Interviewer: The target is thioredoxin, with this sequence: MKRVRNPVIKKPVEITENTFNDFITRKKYAIIDCWAAWCMPCRIIAPSIEKIAEEYGDKVAVGKLDVDKNRGIASKFGIMSIPTVLFFRDGHLVDNIIGAVPKHVLEEKLKQVMG
The starting binder is an antibody Fv, heavy chain (HC) first and light chain (LC) second: VH: QVQLQQSGPELVRPGVSVKISCKGSGYNFEYYAMHWVKQSHAKSLEWIGVFFIYFEKANYNQKFKGRATMTVDKSSSTAYMELARLTSEDSAIYYCARSDGYNIFSLKLDYWGQGTSVTVSS VL: DIVLTQSPASLAVSLGQRATISCRASESLSKLGRNFLNWFQQKPGQPPKLLISAASKLESGVPARFIGSGSGTDFSLNIHPVEEDDTAMYFCQQNLSDTFTFGGGTKLEIK

In silico complex, binder last:
């Protein structure tokens, strides 16, 4: 259920192993920023992920996943480098971007995923 | 081929600033990060920081924060590092070095400039 | 800051023999199944040259006689067979933390 009148700015949701499956299925589309506290380039894209959450949060579940704290998920999706942004459609991983990229590259990929 | 060409030697007095340039060629300059490294007497290497050129974001070694300033002129493919309030301990060779890409495994210093000698004398 | 301790500080090795250089880190450099430890060679009057990244990955154009190994906090560089051209300083370097650090260096001479 969407809250059309709610002025609250949508932010990326922190994902854990316990919340992962619900997160990727709560909306048709999801985007996950895989990061770690020690990752210098991960901090470069964090503002872009926050902006995407603000702009697309009604249609897209936007989250972030600490790969140090969620090693099982990182292993399942073969996260070998960070930052890595995962793109889901209908609960299934359909694409990714490895490395820090500009916001518009993230948006272009998201739009491709959304069709 | 990839080349990083640094500005020439500097002889300066204590208390002034020096600004070193590093011109990149043979690659797409803004898609890489530029690092700066100090080599003092007897081979000691100290990393000063990195400038992520496309994003115009810097990360400094705390030791140099507030004294070192990294900047870039994308139109001339040139990186700069300015070091302020110099003392004799700043006499060293200063290198620029690039890293490719913007993921954690691409932060390797694969090409280096020839070095710029800075001598601080009273 | 992550401290890297190299040993020995210098060594002399006969032509054709094996040189072994050790690098110990003050904390683990292993994350995501990878090692954030690099090796550099620096010949007199030259900038450092990247030899090995990720503890064991040989960089392009570097001879196969340079072999990096190790994980966690303990790493080594082996050079076998040692050649005349290998006379240089060798540095380990970590690129895991927000502040990159280098080892103190090891001078290799061919006797």
């Amino acid at each position: 259920m969407k809250r059309v009148r709610n002025p609250v700015i949508k932010k990326p949701v922190e994902i854990t192993e316990n919340t992962f499956n619900d997160f990727i299925t709560r909306k048709k589309y999801a985007i996950i920023d895989c990061w770690a506290a020690w990752c210098m380039p991960c901090r470069i894209i964090a503002p872009s992920i926050e902006k995407i959450a603000e702009e697309y949060g009604d249609k897209v579940a936007v989250g972030k996943l600490d790969v140090d704290k969620n090693r099982g998920i990182a292993s399942k999706f073969g996260i070998m480098s960070i930052p890595t942004v995962l793109f889901f459609r209908d609960g299934h991983l359909v694409d990714n971007i490895i490395g820090a990229v500009p916001k518009h590259v993230l948006e272009e990929k998201l739009k491709q995923v959304m069709g | 081929q990839v080349q990083l060409q640094q500005s020439g030697p500097e002889l300066v007095r204590p208390g002034v600033s020096v600004k070193i340039s590093c011109k990149g060629s043979g690659y797409n300059f803004e898609y890489y990060a530029m690092h700066w490294v100090k080599q003092s007497h007897a081979k000691s290497l100290e990393w000063i920081g990195v400038f992520f050129i496309y994003f115009e974001k810097a990360n400094y070694n705390q030791k140099f924060k507030g004294r070192a300033t990294m900047t870039v002129d994308k139109s001339s493919s040139t990186a700069y590092m300015e070091l302020a309030r110099l003392t004799s301990e700043d006499s060293a060779i200063y290198y620029c070095a690039r890293s490719d890409g913007y993921n954690i495994f691409s932060l390797k210093l694969d090409y280096w400039g020839q070095g710029t000698s800075v001598t601080v004398s009273s | 800051d992550i401290v890297l301790t190299q040993s020995p500080a210098s060594l002399a090795v006969s032509l054709g023999q094996r040189a072994t250089i050790s690098c110990r880190a003050s904390e683990s450099l292993s994350k995501l199944g990878r090692n954030f430890l690099n090796w550099f060679q620096q010949k007199p009057g030259q900038p450092p040259k990247l030899l090995i990244s990720a503890a064991s990955k040989l960089e392009s154009g570097v001879p196969a006689r340079f072999i990096g190994s190790g994980s966690g906090t303990d790493f080594s560089l082996n050079i076998h067979p040692v050649e005349e051209d290998d006379t240089a300083m060798y540095f380990c370097q970590q690129n895991l933390s927000d502040t990159f650090t280098f080892g103190g260096g090891t001078k290799l001479e061919i006797k």
Every structure and effect discussed here is computed by a model; no experiment has checked any of them.

Interviewer: Counting straight along each chain, the first trial makes three HC replacements: F to M at position 52, Y to F at position 102 and I to L at position 104. F52, in CDR-H2, touches the target's M40 and I44. In CDR-H3, Y102 lies on A100, and I104 packs against W38, C39, P41 and I82. Both CDR-H3 residues also make backbone-to-backbone hydrogen bonds, to A100 and I82. Is the variant a gain or a loss for binding?

Designer: Seemingly a loss, by prediction, so the starting design stays the best design so far. Both backbone bonds survive, but M52 no longer reaches M40, F102 loses its packing on A100, and L104 loses P41. Thinner packing is a plausible reason, though the trial can't say which replacement matters most.

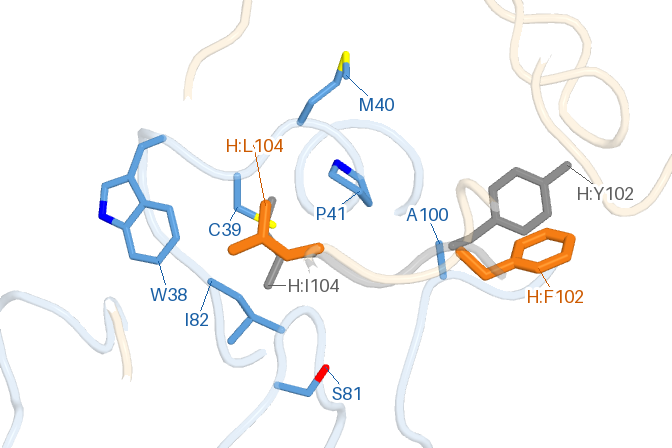
HC I104L and Y102F near the target's W38, P41, I82 and A100, with old side chains in gray, new ones in orange and target residues in blue. Only one of the repeated predictions is pictured each time, with dashes for its possible hydrogen bonds; the discussion ignores those that don't recur across predictions.

Interviewer: Next, HC Y to S at position 54, in CDR-H2. The tyrosine packs against the target's P102. Suppose the serine were introduced. What would happen to binding?

Designer: Probably little change, the model says, and the replacement is not carried forward. S54 has no steady contact of its own. Neighboring F55 and K57 pick up I45 and I44, which may make up for the lost aromatic ring.

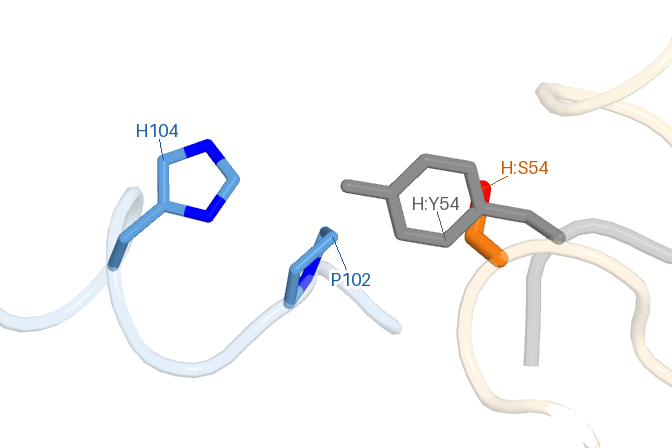
HC Y54S beside the target's P102 and H104.

Interviewer: Now LC D to N at position 98, in CDR-L3, where the aspartate forms a salt bridge with the target's R43. Would it be worth keeping?

Designer: Not especially; predicted binding barely changes, and D98 stays. N98 gives up the negative charge but still hydrogen-bonds to R43, so a polar partner may be enough here.

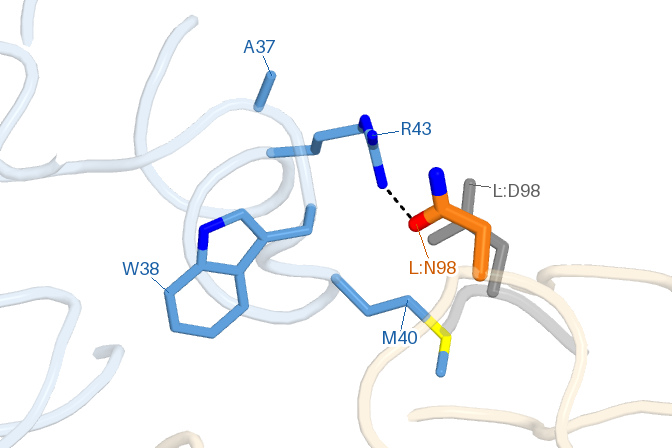
LC D98N facing the target's R43, with W38 and M40 nearby.

Interviewer: Judge HC L to H at position 107, in CDR-H3. The leucine sits against the target's P41. Does binding drop?

Designer: Yes, it is predicted to drop, and L107 remains. H107 loses P41 and makes only a marginal contact with M40. A likely reason is that a more polar ring suits this greasy patch less well than leucine does.

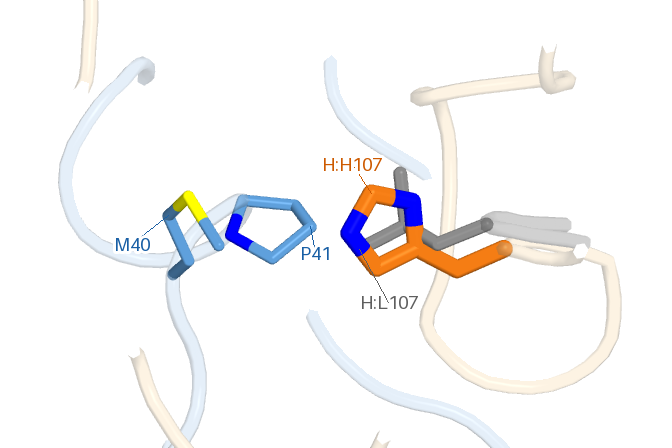
HC L107H beside the target's M40 and P41.

Interviewer: HC N to T at position 103, also in CDR-H3. The asparagine hydrogen-bonds to the target's S81. A gain or a loss?

Designer: Seemingly neither; the model calls it a wash, so N103 stays. T103 keeps the hydrogen bond to S81 and adds packing on I98. That extra contact apparently brings little by itself.

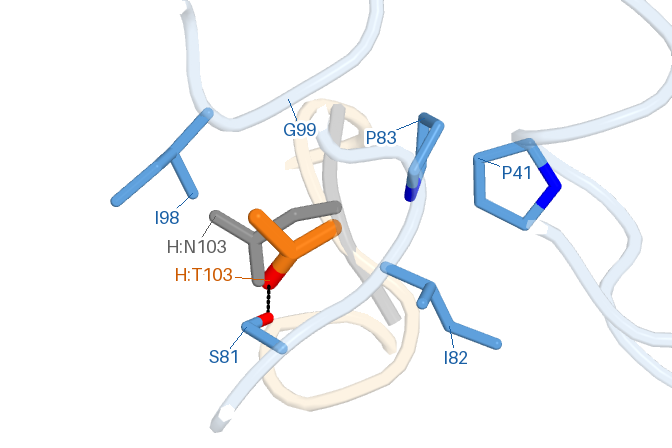
HC N103T near the target's S81, I82 and I98.

Interviewer: The next trial combines HC F to S at position 52, HC F to V at position 55 and LC K to E at position 31. F52 packs on the target's M40 and I44, while F55 covers I44, A100, V101 and P102. K31, in CDR-L1, touches W38 and forms a salt bridge with D68. Suppose all three were introduced?

Designer: Binding would probably weaken, and by a large margin; none is carried forward. The model can't place this variant reliably, so its new contacts are unknown. Going by the chemistry, two large aromatic side chains shrink, and a negative charge replaces a positive one near D68. The share of each is not separable.

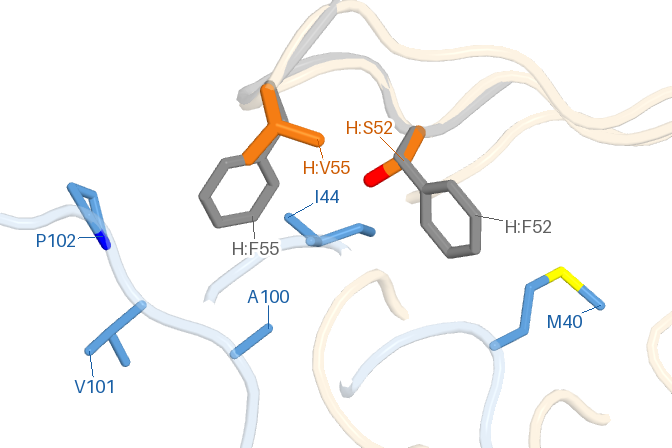
HC F55V and F52S laid onto the earlier design's pose, near the target's M40, I44, A100, V101 and P102.

Interviewer: HC I to Q at position 104. The isoleucine packs on the target's W38, C39, P41 and I82, and its backbone bonds to that of I82. Would glutamine be worth keeping?

Designer: Yes, binding is predicted to improve, and this becomes the best design so far. Q104 keeps the backbone bond and the packing on W38, C39 and P41, though not on I82. Its side chain adds a hydrogen bond to the backbone of M40, the likeliest source of the gain. Elsewhere, Y102 loses its packing on A100 and N103 its hydrogen bond to S81.

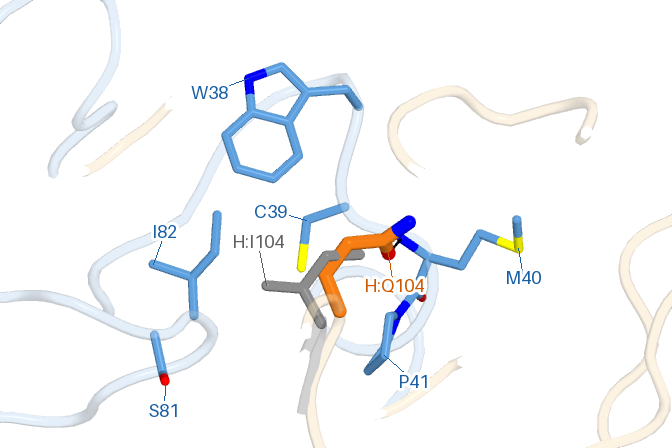
HC I104Q among the target's W38, C39, M40, P41 and I82.

Interviewer: With Q104 in place, a trial makes HC Y to D at position 102, HC Q to M at position 104 and LC L to I at position 32. Y102 now has only its backbone bond to the target's A100. Q104 has the contacts just described, and L32, in CDR-L1, packs on W38, V67, M80 and I82. Does binding drop?

Designer: Yes, the model expects a drop, and the best design so far is unchanged. D102 keeps the backbone bond and touches G99. M104 still packs on W38, C39 and P41 but cannot replace the side-chain hydrogen bond to M40's backbone, and I32 loses M80. The missing bond may contribute, but the three effects are not isolated.

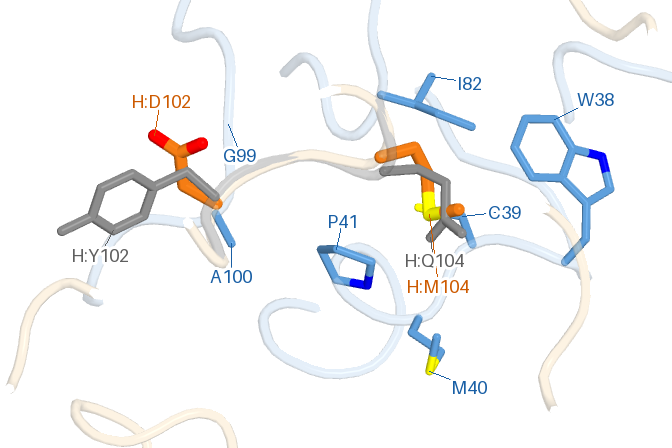
HC Q104M and Y102D near the target's W38, M40, P41, G99 and A100.

Interviewer: HC F to Q at position 105. In the best design so far, this CDR-H3 phenylalanine has no steady contact with the target. A gain or a loss?

Designer: Seemingly a gain, on the model's reckoning, and Q105 is carried forward. Its side chain hydrogen-bonds to the backbone of M80 and I82, and it packs on S81. Polar contacts where the aromatic ring had none are the probable reason.

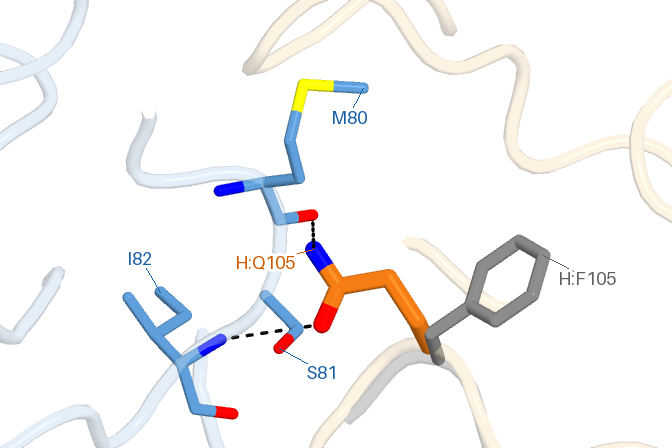
HC F105Q beside the target's M80, S81 and I82.

Interviewer: LC K to R at position 31. The lysine packs on the target's W38 and D68 and forms a salt bridge with D68. Suppose arginine took its place?

Designer: Probably little change, according to the prediction, and K31 stays. R31 keeps W38 and the salt bridge, though it also comes near the like-charged R71. Preserving the positive charge plausibly explains the tie.

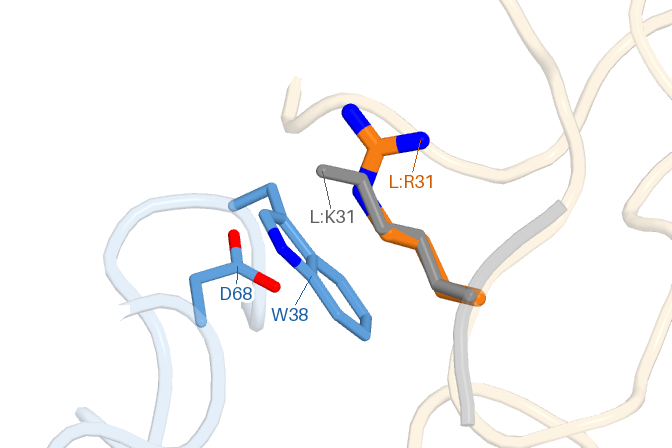
LC K31R near the target's W38 and D68.

Interviewer: Another three together: HC F to L at position 55, HC N to T at position 103 and LC S to K at position 97. F55 packs on the target's I44, A100, V101 and P102, N103 on S81, and S97, in CDR-L3, only grazes W38 and M40. Is the set worth keeping?

Designer: Yes, predicted binding improves, and all three enter the best design so far. L55 gives up I44 but holds A100, V101 and P102. T103 touches S81, I82 and I98. K97 packs on W38 and forms a backbone-to-backbone hydrogen bond with it. More contact at 103 and 97 may help, but the credit can't be divided.

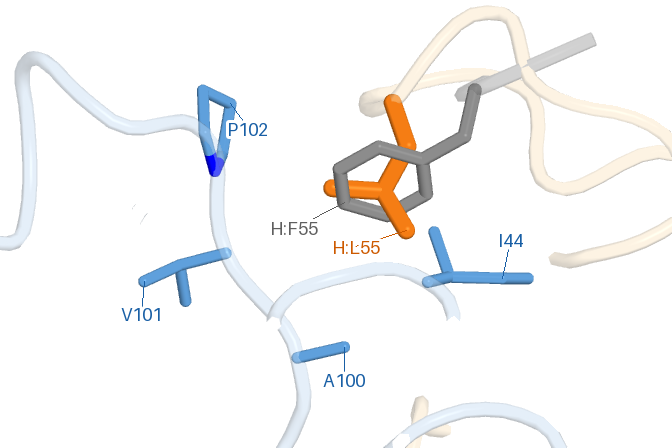
HC F55L near the target's I44, A100, V101 and P102.

Interviewer: LC K to V at position 97 then tests that new lysine, with its packing and backbone bond on the target's W38. Does binding drop?

Designer: No, it is predicted to hold steady, and K97 stays. V97 loses the backbone bond and hardly meets W38, while HC W47 gains M40. So the lysine's contacts look dispensable.

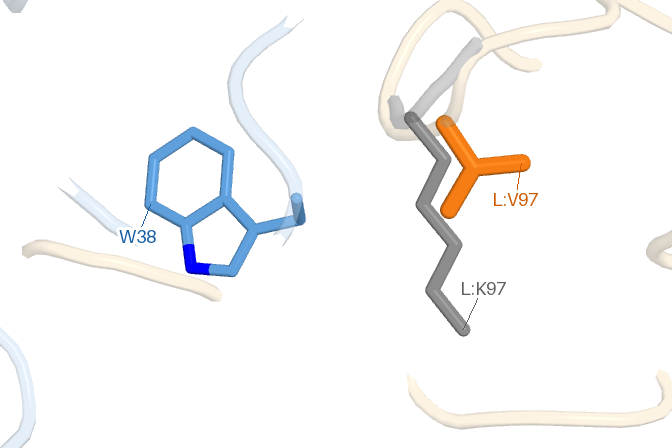
LC K97V beside the target's W38.

Interviewer: LC K to R at position 31 returns in this new setting, where the lysine packs on the target's W38 but no longer shows a salt bridge with D68. A gain or a loss?

Designer: Seemingly neither, by prediction; K31 stays. R31 still packs on W38, and K97 loses its backbone bond to W38. The positive charge is again retained, which fits the earlier tie.

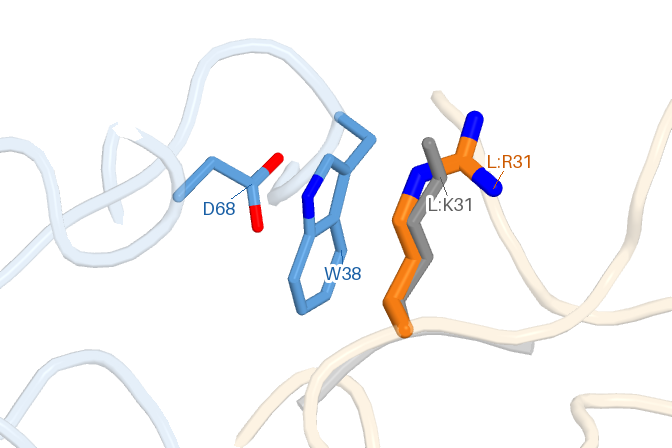
LC K31R in the later design, near the target's W38 and D68.

Interviewer: And LC K to V at the same position 31, starting from the same packing on the target's W38?

Designer: Binding would probably weaken, the model suggests, so K31 remains. V31 also packs on W38, and K97 again loses its backbone bond. Arginine showed that same loss without a predicted penalty, so the missing positive charge near D68 is the likelier reason.

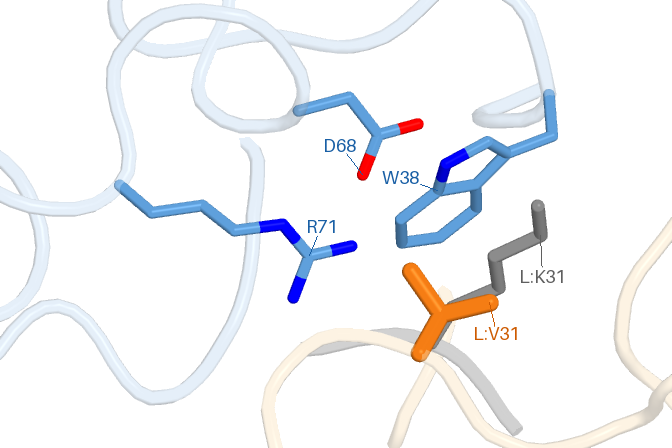
LC K31V near the target's W38, D68 and R71.

Interviewer: Three HC replacements follow: L to V at position 55, N to L at position 59 and T to L at position 103. L55 packs on the target's A100, V101 and P102, N59, in CDR-H2, on M40, and T103 on S81, I82 and I98. Would they be worth keeping?

Designer: No, binding is predicted to decline sharply, and none is kept. V55 trades A100 for I44, L59 adds I44, and L103 adds G99. K97 loses its contacts with W38, but its own replacement by valine was harmless in the model. The contacts don't explain so large a fall.

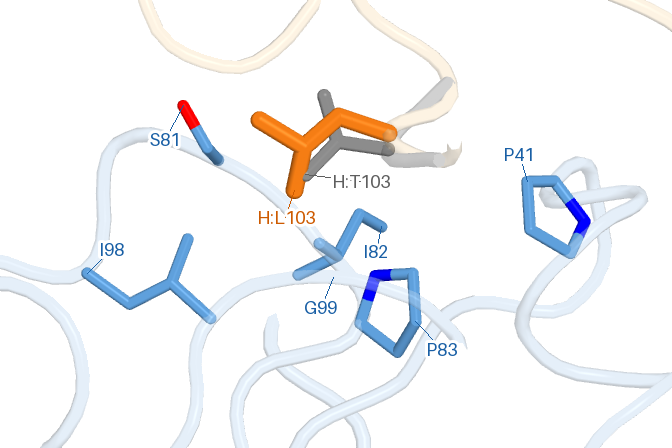
HC T103L near the target's S81, I82, I98 and G99.

Interviewer: Judge LC L to M at position 32. The leucine packs on the target's W38, V67 and M80. Does binding drop?

Designer: No, it holds steady in the prediction, and L32 stays. M32 adds I79 and I82, while Q105 loses its hydrogen bond to M80's backbone. The two changes may offset each other.

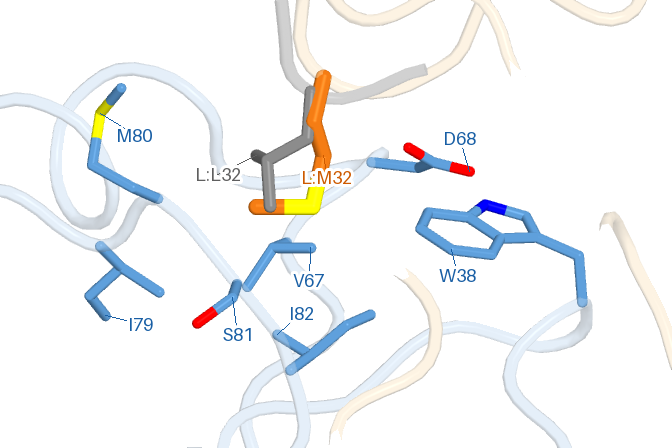
LC L32M among the target's W38, V67, I79, M80 and I82.

Interviewer: HC N to L at position 59, this time alone. The asparagine packs on the target's M40. A gain or a loss?

Designer: Seemingly neither; the model sees a wash, and N59 is retained. L59 keeps M40 and adds I44, but F52 loses M40 and L107 loses P41, a trade that could cancel out. By itself, this replacement doesn't account for the sharp fall of the earlier trio.

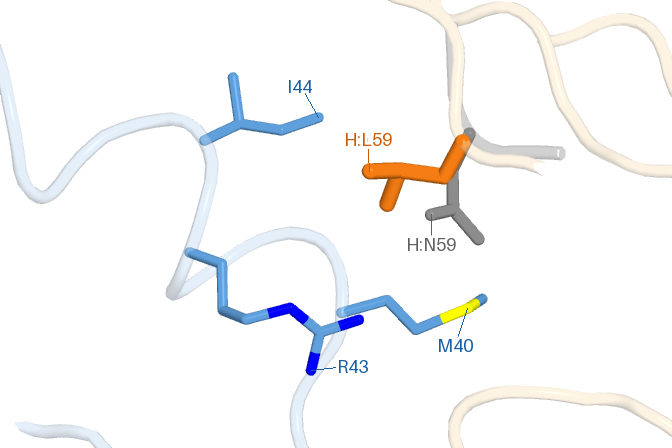
HC N59L near the target's M40, R43 and I44.

Interviewer: Which design finishes best?

Designer: The one with HC F55L, N103T, I104Q and F105Q plus LC S97K, predicted to bind far better than the start. Its sequence is: VH: QVQLQQSGPELVRPGVSVKISCKGSGYNFEYYAMHWVKQSHAKSLEWIGVFFIYLEKANYNQKFKGRATMTVDKSSSTAYMELARLTSEDSAIYYCARSDGYTQQSLKLDYWGQGTSVTVSS VL: DIVLTQSPASLAVSLGQRATISCRASESLSKLGRNFLNWFQQKPGQPPKLLISAASKLESGVPARFIGSGSGTDFSLNIHPVEEDDTAMYFCQQNLKDTFTFGGGTKLEIK

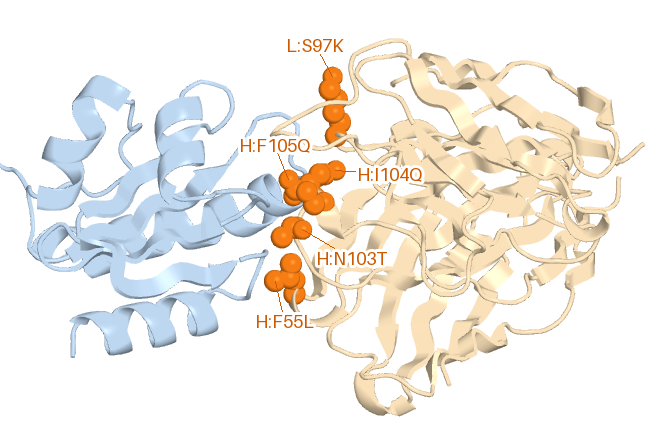
The whole final complex, with the target in pale blue, the binder in pale orange and the side chains that differ from the start as orange spheres.

Interviewer: What, then, does this target want from a binder?

Designer: The predictions favor a CDR-H3 that pairs packing with hydrogen bonds to the target's exposed backbone. Glutamine at HC 104 serves M40, and glutamine at HC 105 serves M80 and I82; each gains when tried alone. Leucine or methionine at 104 appears only in losing combinations. HC 107 favors a greasy side chain against P41, not histidine.

At HC 55, phenylalanine or leucine covers the A100 to P102 stretch. Valine there appears only in two heavily losing combinations, so it is suspect rather than condemned. Threonine at HC 103 is neutral alone and part of a winning set, while leucine there falls under the same doubt. Phenylalanine at HC 52 is best left alone, since its replacements occur only in losing groups.

On the light chain, position 31 favors a positive charge near D68: lysine and arginine tie, and valine loses. Position 32 accepts leucine or methionine against W38, and position 98 needs only a polar partner for R43. HC 54, HC 59 and LC 97 look forgiving. What the predictions advise against is losing the charge at LC 31, putting a polar ring against P41, or giving up the glutamines' hydrogen bonds for greasy bulk.